The binder covers a largely helical surface of Plasmid-related protein, where nonpolar side chains lie among charged ones, together with a neighbouring loop and the tail that ends the chain.

Target sequence: MTMEDTLLQRFGPLLSIAQLASVLHRSPDGLRISLRATNEWSQRINKARLKIGRRVYFRTSQIAKALSDESLY

Starting binder, a nanobody (VHH): DVQLVESGGGLVQPGGSLRLSCAASGFIDLIKAMGWFRQAPGKEREFIGAINTFTGNTYYAVSEKGRFTISRDNSKNTLYLQMNSLRPEDTAVYYCAALAIGGRGGLRPENAAYWGQGTLVTVSS

In silico complex, binder last:
Amino acid sequence: MTMEDTLLQRFGPLLSIAQLASVLHRSPDGLRISLRATNEWSQRINKARLKIGRRVYFRTSQIAKALSDESLY
Amino acid sequence: DVQLVESGGGLVQPGGSLRLSCAASGFIDLIKAMGWFRQAPGKEREFIGAINTFTGNTYYAVSEKGRFTISRDNSKNTLYLQMNSLRPEDTAVYYCAALAIGGRGGLRPENAAYWGQGTLVTVSS
């Protein structure tokens, strides 16, 4: 089962910032600070960002794509 | 959260074999790599090898030269380290570690999100 399938099954098509923080092994506050930065990592994560009304979500499939491109070794 | 518990350590003679286990529990679908490290007294923690939990691909430190094999039983969420042709210099505490799905970098001591308590392997006559 792929990383995308795993995240979709667990969280559905959208992640809240708290759910994304859990995926990233970070606190929600720490994640909010990191996403304000203008580095390559934060830009890749923010490409998944979607605002619905006053709430911010992240597209699960795009998060999975962003995370799958990293080396494990 | 993820918990890792190593077992299977003990006293073994030179030339012998030993299989270590690492049982994972909790939110284990949120990890992307598991691996083994060891630390001999007075030395730094040394990478042995790792497995990608999604693909099953393994990677070993060059220094192991094929004596050690990593495998994983997905049905039991257990990582194994098969150690053959053991030598006294293999004496160390062996640690299981895991890289979170969102972790950056490879499976290194500074990047691992989860660690077991370690299991002692003593290779001696």

Residues are numbered sequentially along each chain, not by an antibody scheme. All structures and binding effects here are computed predictions rather than measurements.

At the start, the binder's CDR1 loop lies against the target's first helix, around Thr6, Arg10 and Phe11. CDR2 touches both ends of the target, at Thr2 and Met3 and at Leu72 and Tyr73. CDR3 reaches target Met3, Leu7, Val23, His25, Trp41 and Leu72. Each candidate carries mutations in the parent sequence, meaning the best binder so far.

## Candidate 1: Ala33→Ile

If we introduce Ala33→Ile in CDR1, the prediction is steady binding. Alanine only grazes target Leu72. Isoleucine packs against it, as binder Tyr59 now does, but binder Lys32 loses that contact, so the changes may cancel. The parent sequence stays.

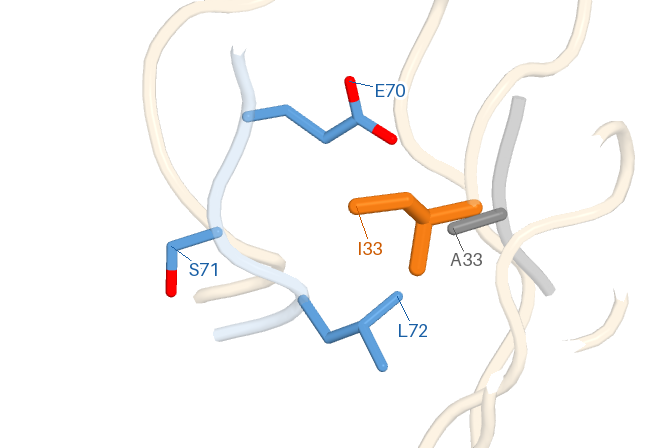
Ala33→Ile, with the old side chain gray, the new one orange, and target Glu70, Ser71 and Leu72 blue. Throughout, dashed lines are the polar contacts of just the one model drawn; some don't hold up in repeat predictions, and the text doesn't count them.

## Candidate 2: Phe54→Leu, Gly105→Asp

With Phe54→Leu in CDR2 and Gly105→Asp in CDR3, predicted binding weakens. In the parent sequence, Phe54 rests on target Thr2 and Met3, and Gly105 brushes target Glu70 and Ser71. The variant cannot be placed reliably. Leucine may cover less surface than the ring, or aspartate may repel target Glu70.

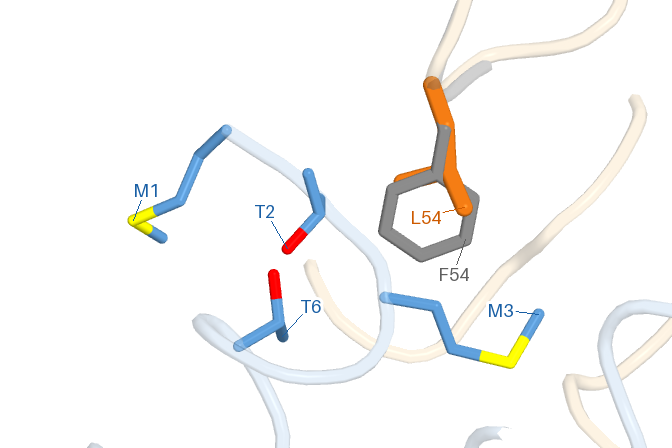
Phe54→Leu overlaid on the parent pose, near target Thr2 and Met3.

## Candidate 3: Phe27→Tyr, Phe54→Ile

For the Phe27→Tyr and Phe54→Ile variant, the interface is predicted to bind worse. Tyrosine adds a hydroxyl to the CDR1 ring lying on target Arg10, while isoleucine removes the ring covering target Thr2 and Met3. The new contacts are uncertain, and either mutation could be responsible.

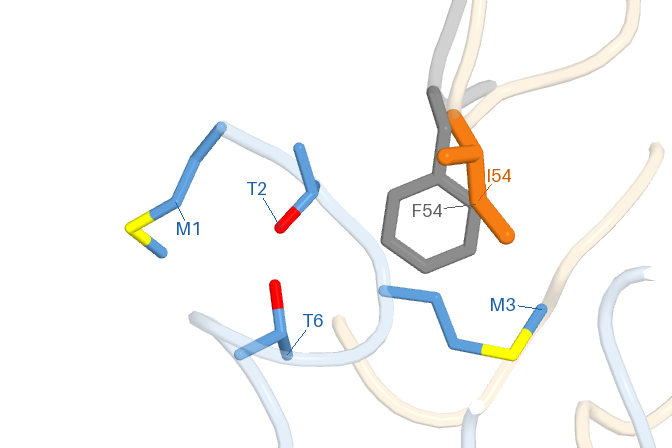
Phe54→Ile overlaid on the parent pose, beside target Thr2 and Met3.

## Candidate 4: Ala50→Leu, Phe54→Ile

If we introduce Ala50→Leu and Phe54→Ile in CDR2, we can expect looser binding. Binder Ala50 has no lasting target contact, and neither new side chain can be located with confidence. All three candidates that replace Phe54 fare worse, which suggests that its flat ring suits target Thr2 and Met3, although none changes it alone.

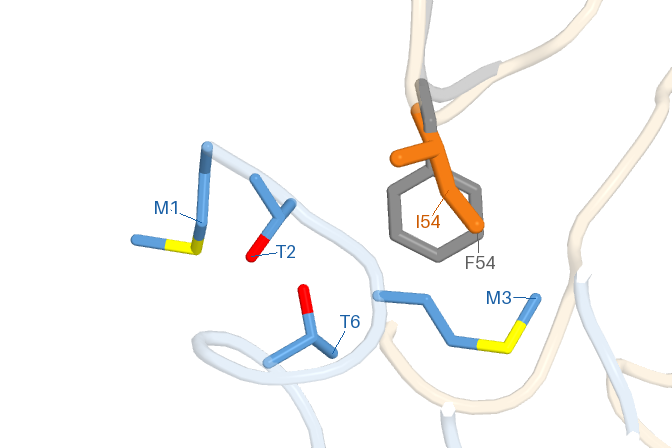
Phe54→Ile with target Met1, Thr2, Met3 and Thr6.

## Candidate 5: Asn57→Phe, Ile101→Trp

With Asn57→Phe in CDR2 and Ile101→Trp in CDR3, modelled binding weakens. Binder Asn57 makes no consistent contact, whereas Ile101 nestles among target Met3, Leu7 and Val23. Tryptophan may be too bulky for that nonpolar patch, but the pose is unresolved and Phe57 could also contribute.

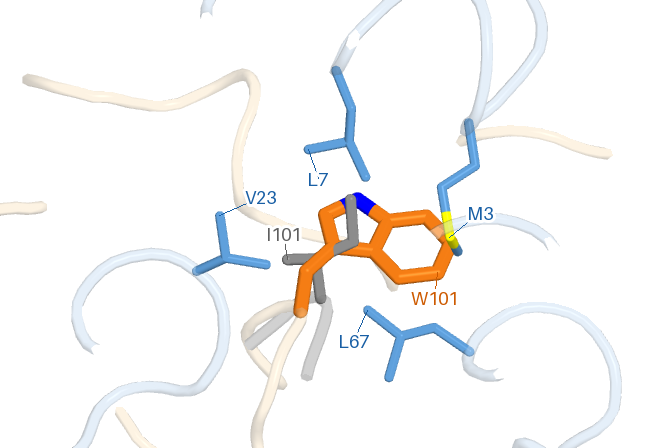
Ile101→Trp overlaid on the parent pose, among target Met3, Leu7, Val23 and Leu67.

## Candidate 6: Tyr59→Val, Ala113→His

For the Tyr59→Val and Ala113→His variant, the modelled interface binds better. In CDR2, Tyr59 lies on target Tyr73; the smaller valine meets target Leu72 instead, and binder Arg108 takes up the Tyr73 contact. In CDR3, histidine packs against target His25 as alanine does, perhaps over a broader face. Binder Lys32 leaves target Leu72. Neither mutation can be credited alone, and both enter the parent sequence.

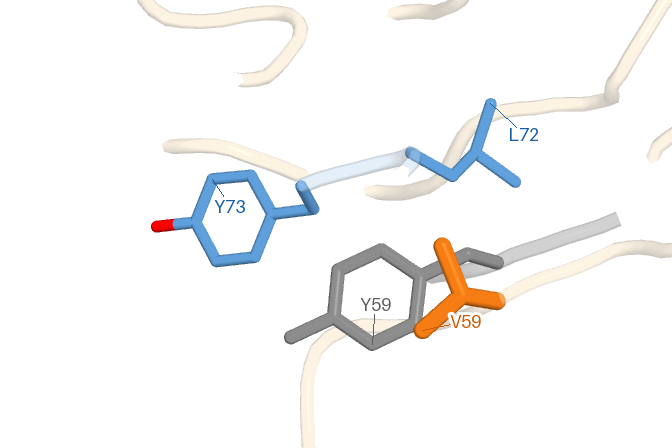
Tyr59→Val beside target Leu72 and Tyr73.

## Candidate 7: Leu30→Trp

If we introduce Leu30→Trp in CDR1, the prediction is looser binding. Leucine sits against Phe11 on the target's first helix. The much larger indole may be hard to accommodate among its present neighbours, but without a dependable pose the contacts cannot explain the loss.

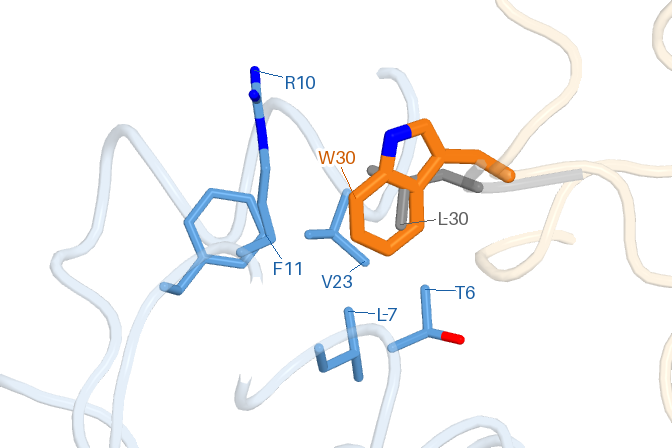
Leu30→Trp with target Thr6, Leu7, Arg10, Phe11 and Val23.

## Candidate 8: Ala33→Ile

With Ala33→Ile, now alongside Val59 and His113, predicted binding holds steady. Isoleucine again turns a glancing touch on target Leu72 into packing, and nothing else shifts. That contact alone seems to add little, and the mutation is not kept.

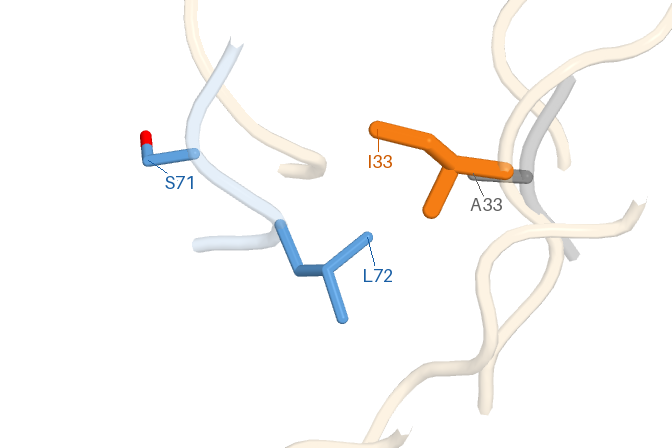
Ala33→Ile beside target Ser71 and Leu72.

## Candidate 9: Leu30→Trp, Lys32→His

For the Leu30→Trp and Lys32→His variant, the interface is computed to bind better. Where leucine reaches only target Phe11, tryptophan also spreads over Thr6, Leu7 and Arg10. Binder position 32 trades a salt bridge with target Glu70 for packing against target Met3.

Binder Ile101 gains a backbone hydrogen bond to target His25 but leaves Val23. The salt bridge from binder Asp29 to target Arg10 disappears, as does binder Ala100's contact with His25. Since tryptophan alone fares worse, His32 may let CDR1 settle in a way that accommodates it. Both mutations are carried forward.

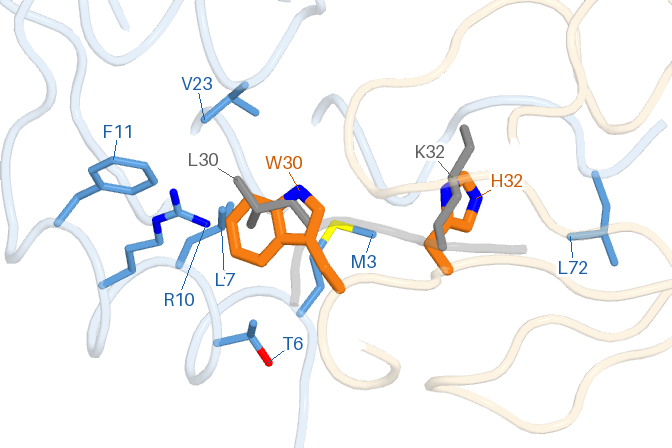
Leu30→Trp and Lys32→His with target residues including Met3, Leu7, Arg10 and Phe11.

## Candidate 10: Ala50→Asp, Thr58→Tyr

If we introduce Ala50→Asp and Thr58→Tyr in CDR2, we can expect much looser binding. Binder Ala50 by now rests against target Leu72, which Thr58 only skims. Burying a carboxylate beside leucine is probably costly, though the variant's placement is uncertain and the bulky tyrosine may share the blame.

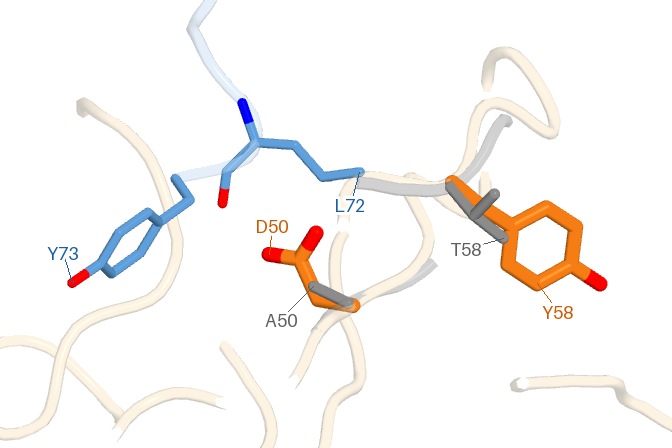
Ala50→Asp and Thr58→Tyr overlaid on the parent pose, near target Leu72 and Tyr73.

## Candidate 11: Trp30→Leu, Thr55→Ser

With Trp30→Leu and Thr55→Ser, computed binding weakens. Leucine keeps target Phe11 but gives up Thr6, Leu7 and Arg10. Binder Asp29 recovers its salt bridge and Ile101 regains target Leu7 and Val23, but Ile101's hydrogen bond is lost and binder His32 leaves target Met3. Position 55 in CDR2 has no stable contact either way, so losing the indole is the likelier cause.

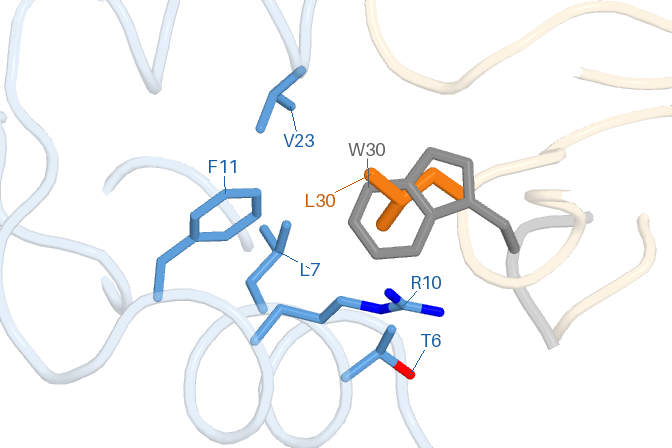
Trp30→Leu with target Thr6, Leu7, Arg10, Phe11 and Val23.

## Candidate 12: Ile101→Leu, Arg104→Thr

For the Ile101→Leu and Arg104→Thr variant, the interface is predicted to bind far worse. In the parent CDR3, Ile101 touches target Met3 and hydrogen-bonds to His25, while Arg104 lies on target Trp41 near the like-charged Arg26. No reliable pose emerges. Threonine should relieve the repulsion but may not reach Trp41, and leucine's different branching may unsettle the loop.

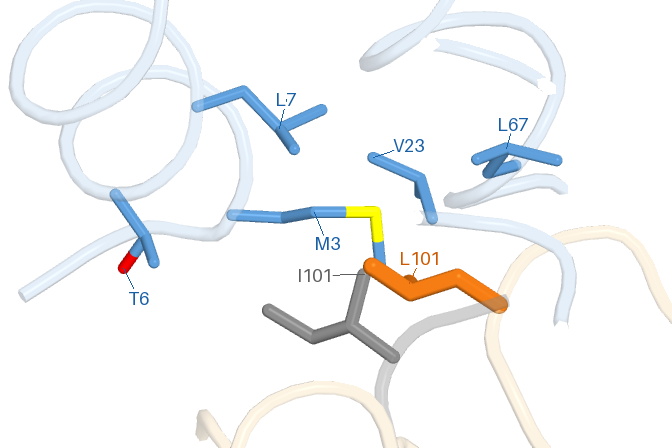
Ile101→Leu among target Met3, Thr6, Leu7, Val23 and Leu67.

## Candidate 13: Gly102→Ala, Arg104→Asn

If we introduce Gly102→Ala and Arg104→Asn in CDR3, the prediction is much looser binding. Binder Gly102 lightly touches target Val23, Leu24, His25 and Leu67, where even a methyl group might crowd the loop. Asparagine may also forfeit arginine's packing against target Trp41. The geometry is too uncertain to separate these explanations.

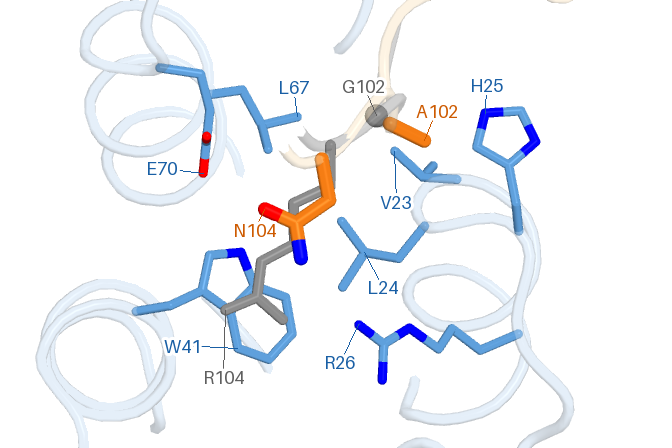
Gly102→Ala and Arg104→Asn overlaid on the parent pose, near target Val23, His25, Arg26 and Trp41.

## Candidate 14: Ala33→Ile

With Ala33→Ile, now alongside Trp30 and His32, predicted binding improves. Isoleucine again packs against target Leu72, while binder Ala50 loses that contact. This time binder Trp30 also reaches target Val23, and binder Gly105 and Gly106 form backbone hydrogen bonds to target Glu70. The benefit of this twice-neutral mutation thus appears to depend on the altered CDR1. It joins the parent sequence.

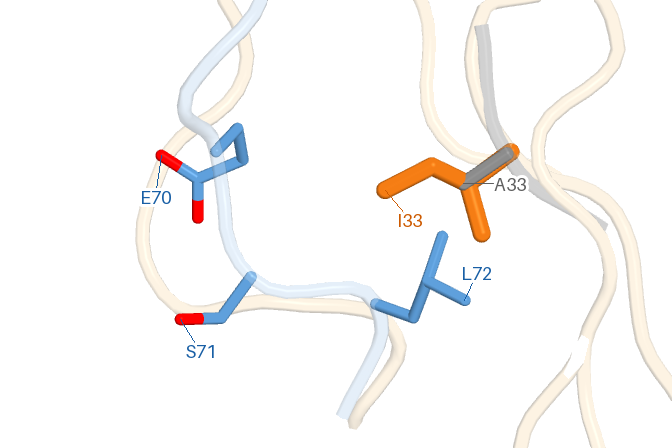
Ala33→Ile beside target Glu70, Ser71 and Leu72.

## Candidate 15: Asn52→Tyr, His113→Ser

For the Asn52→Tyr and His113→Ser variant, the modelled interface binds far worse. Asn52 in CDR2 shares target Leu72 with binder Ile33 and Val59, so tyrosine may not fit. Serine offers target His25 less surface than histidine does. Both ideas are tentative because the variant has no well-defined pose.

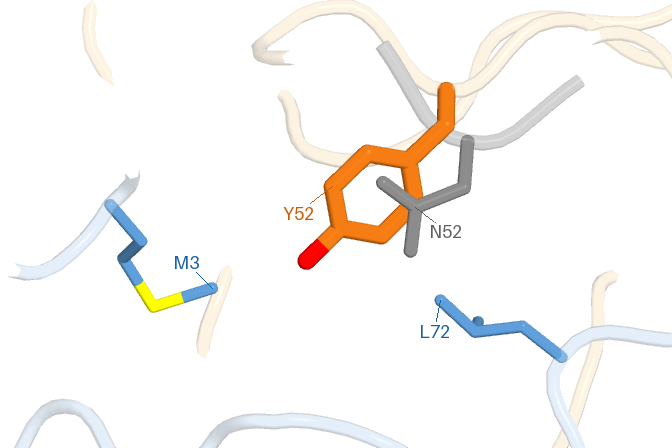
Asn52→Tyr with target Met3 and Leu72.

## Candidate 16: Phe27→Glu, Gly102→Leu

If we introduce Phe27→Glu and Gly102→Leu, we can expect much looser binding. Binder Phe27 now only brushes target Arg10. Glutamate could in principle pair with that arginine, but no trustworthy structure shows it. Leucine, like alanine earlier, may crowd target Val23 through His25 or restrict a backbone shape that glycine allows.

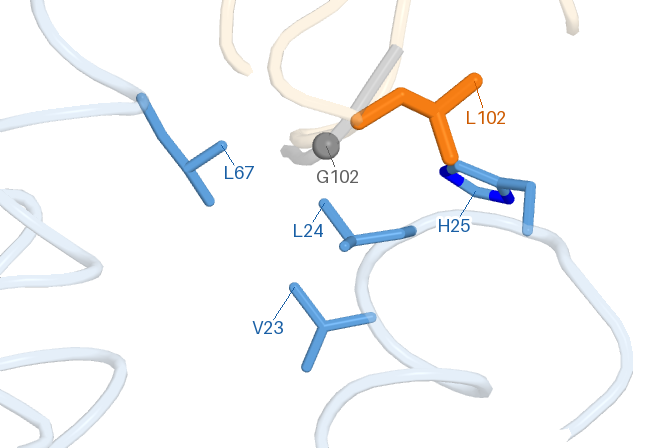
Gly102→Leu overlaid on the parent pose, near target Val23, Leu24, His25 and Leu67.

## Candidate 17: His32→Met, Ile101→Val

With His32→Met and Ile101→Val, computed binding weakens sharply. Both parent residues pack against target Met3, and His32 also touches target Glu70. The new contacts are unknown, but swapping a compact ring for a flexible chain while shortening isoleucine may loosen the fit around Met3.

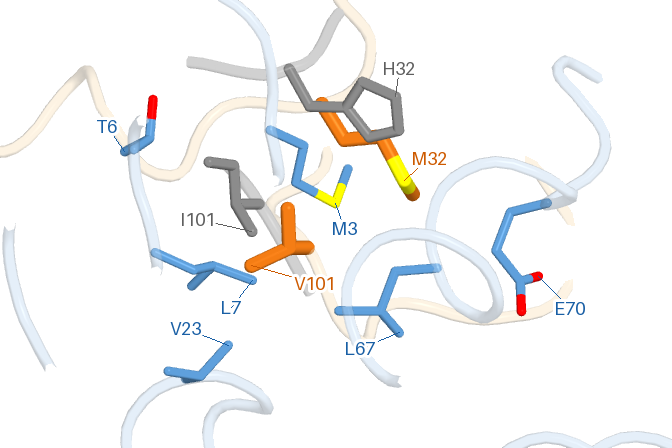
His32→Met and Ile101→Val with target residues including Met3, Leu7, Val23 and Glu70.

## Candidate 18: His32→Tyr

For the His32→Tyr variant, the interface is predicted to bind far worse. Here the loss belongs to one mutation, so an aromatic ring alone is not enough. Tyrosine may be too long for histidine's place against target Met3 and Glu70, though its position is unresolved.

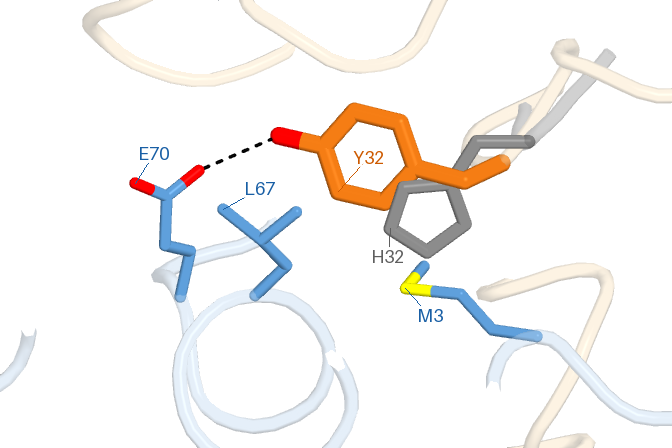
His32→Tyr with target Met3, Leu67 and Glu70.

## What the predictions favor

Candidate 14 is the best overall, combining Leu30→Trp, Lys32→His, Ala33→Ile, Tyr59→Val and Ala113→His. It is predicted to bind far better than the starting nanobody, with moderate confidence in the modelled interface.

Final sequence: DVQLVESGGGLVQPGGSLRLSCAASGFIDWIHIMGWFRQAPGKEREFIGAINTFTGNTVYAVSEKGRFTISRDNSKNTLYLQMNSLRPEDTAVYYCAALAIGGRGGLRPENAHYWGQGTLVTVSS

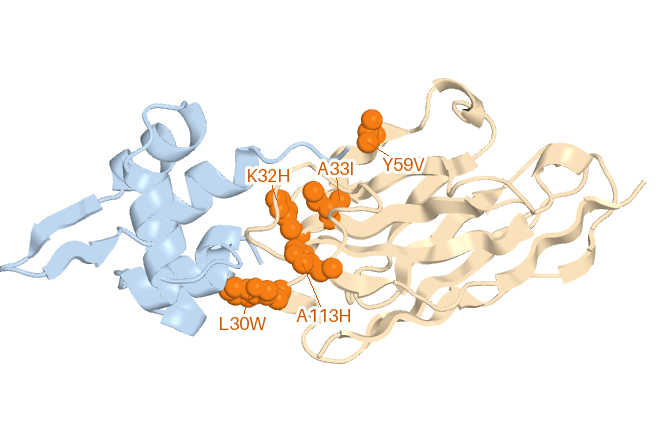
The final complex, with the target pale blue, the binder pale orange and side chains that differ from the start as orange spheres.

Along the target's first helix, the predictions favor broad packing from binder Trp30, provided His32 accompanies it. Binder His32, the aromatic Phe54 and the branched Ile101 gather around target Met3.

At the target's tail, they favor compact nonpolar side chains, with binder Ile33 and Val59 joining Asn52 on target Leu72, although Ile33 helps only once Trp30 and His32 are present. Binder Arg108 and framework Phe47 cover target Tyr73, and the CDR3 backbone hydrogen-bonds to target His25, Glu70 and Leu72. Binder His113 supplies a ring against target His25, and Arg104 a long side chain against target Trp41.

The predictions disfavor tyrosine at binder position 32. On the weaker evidence of paired mutations, they also disfavor replacing Phe54, Ile101, Gly102 or Arg104, enlarging Ala50 or Asn52, and placing aspartate near target Leu72 or Glu70.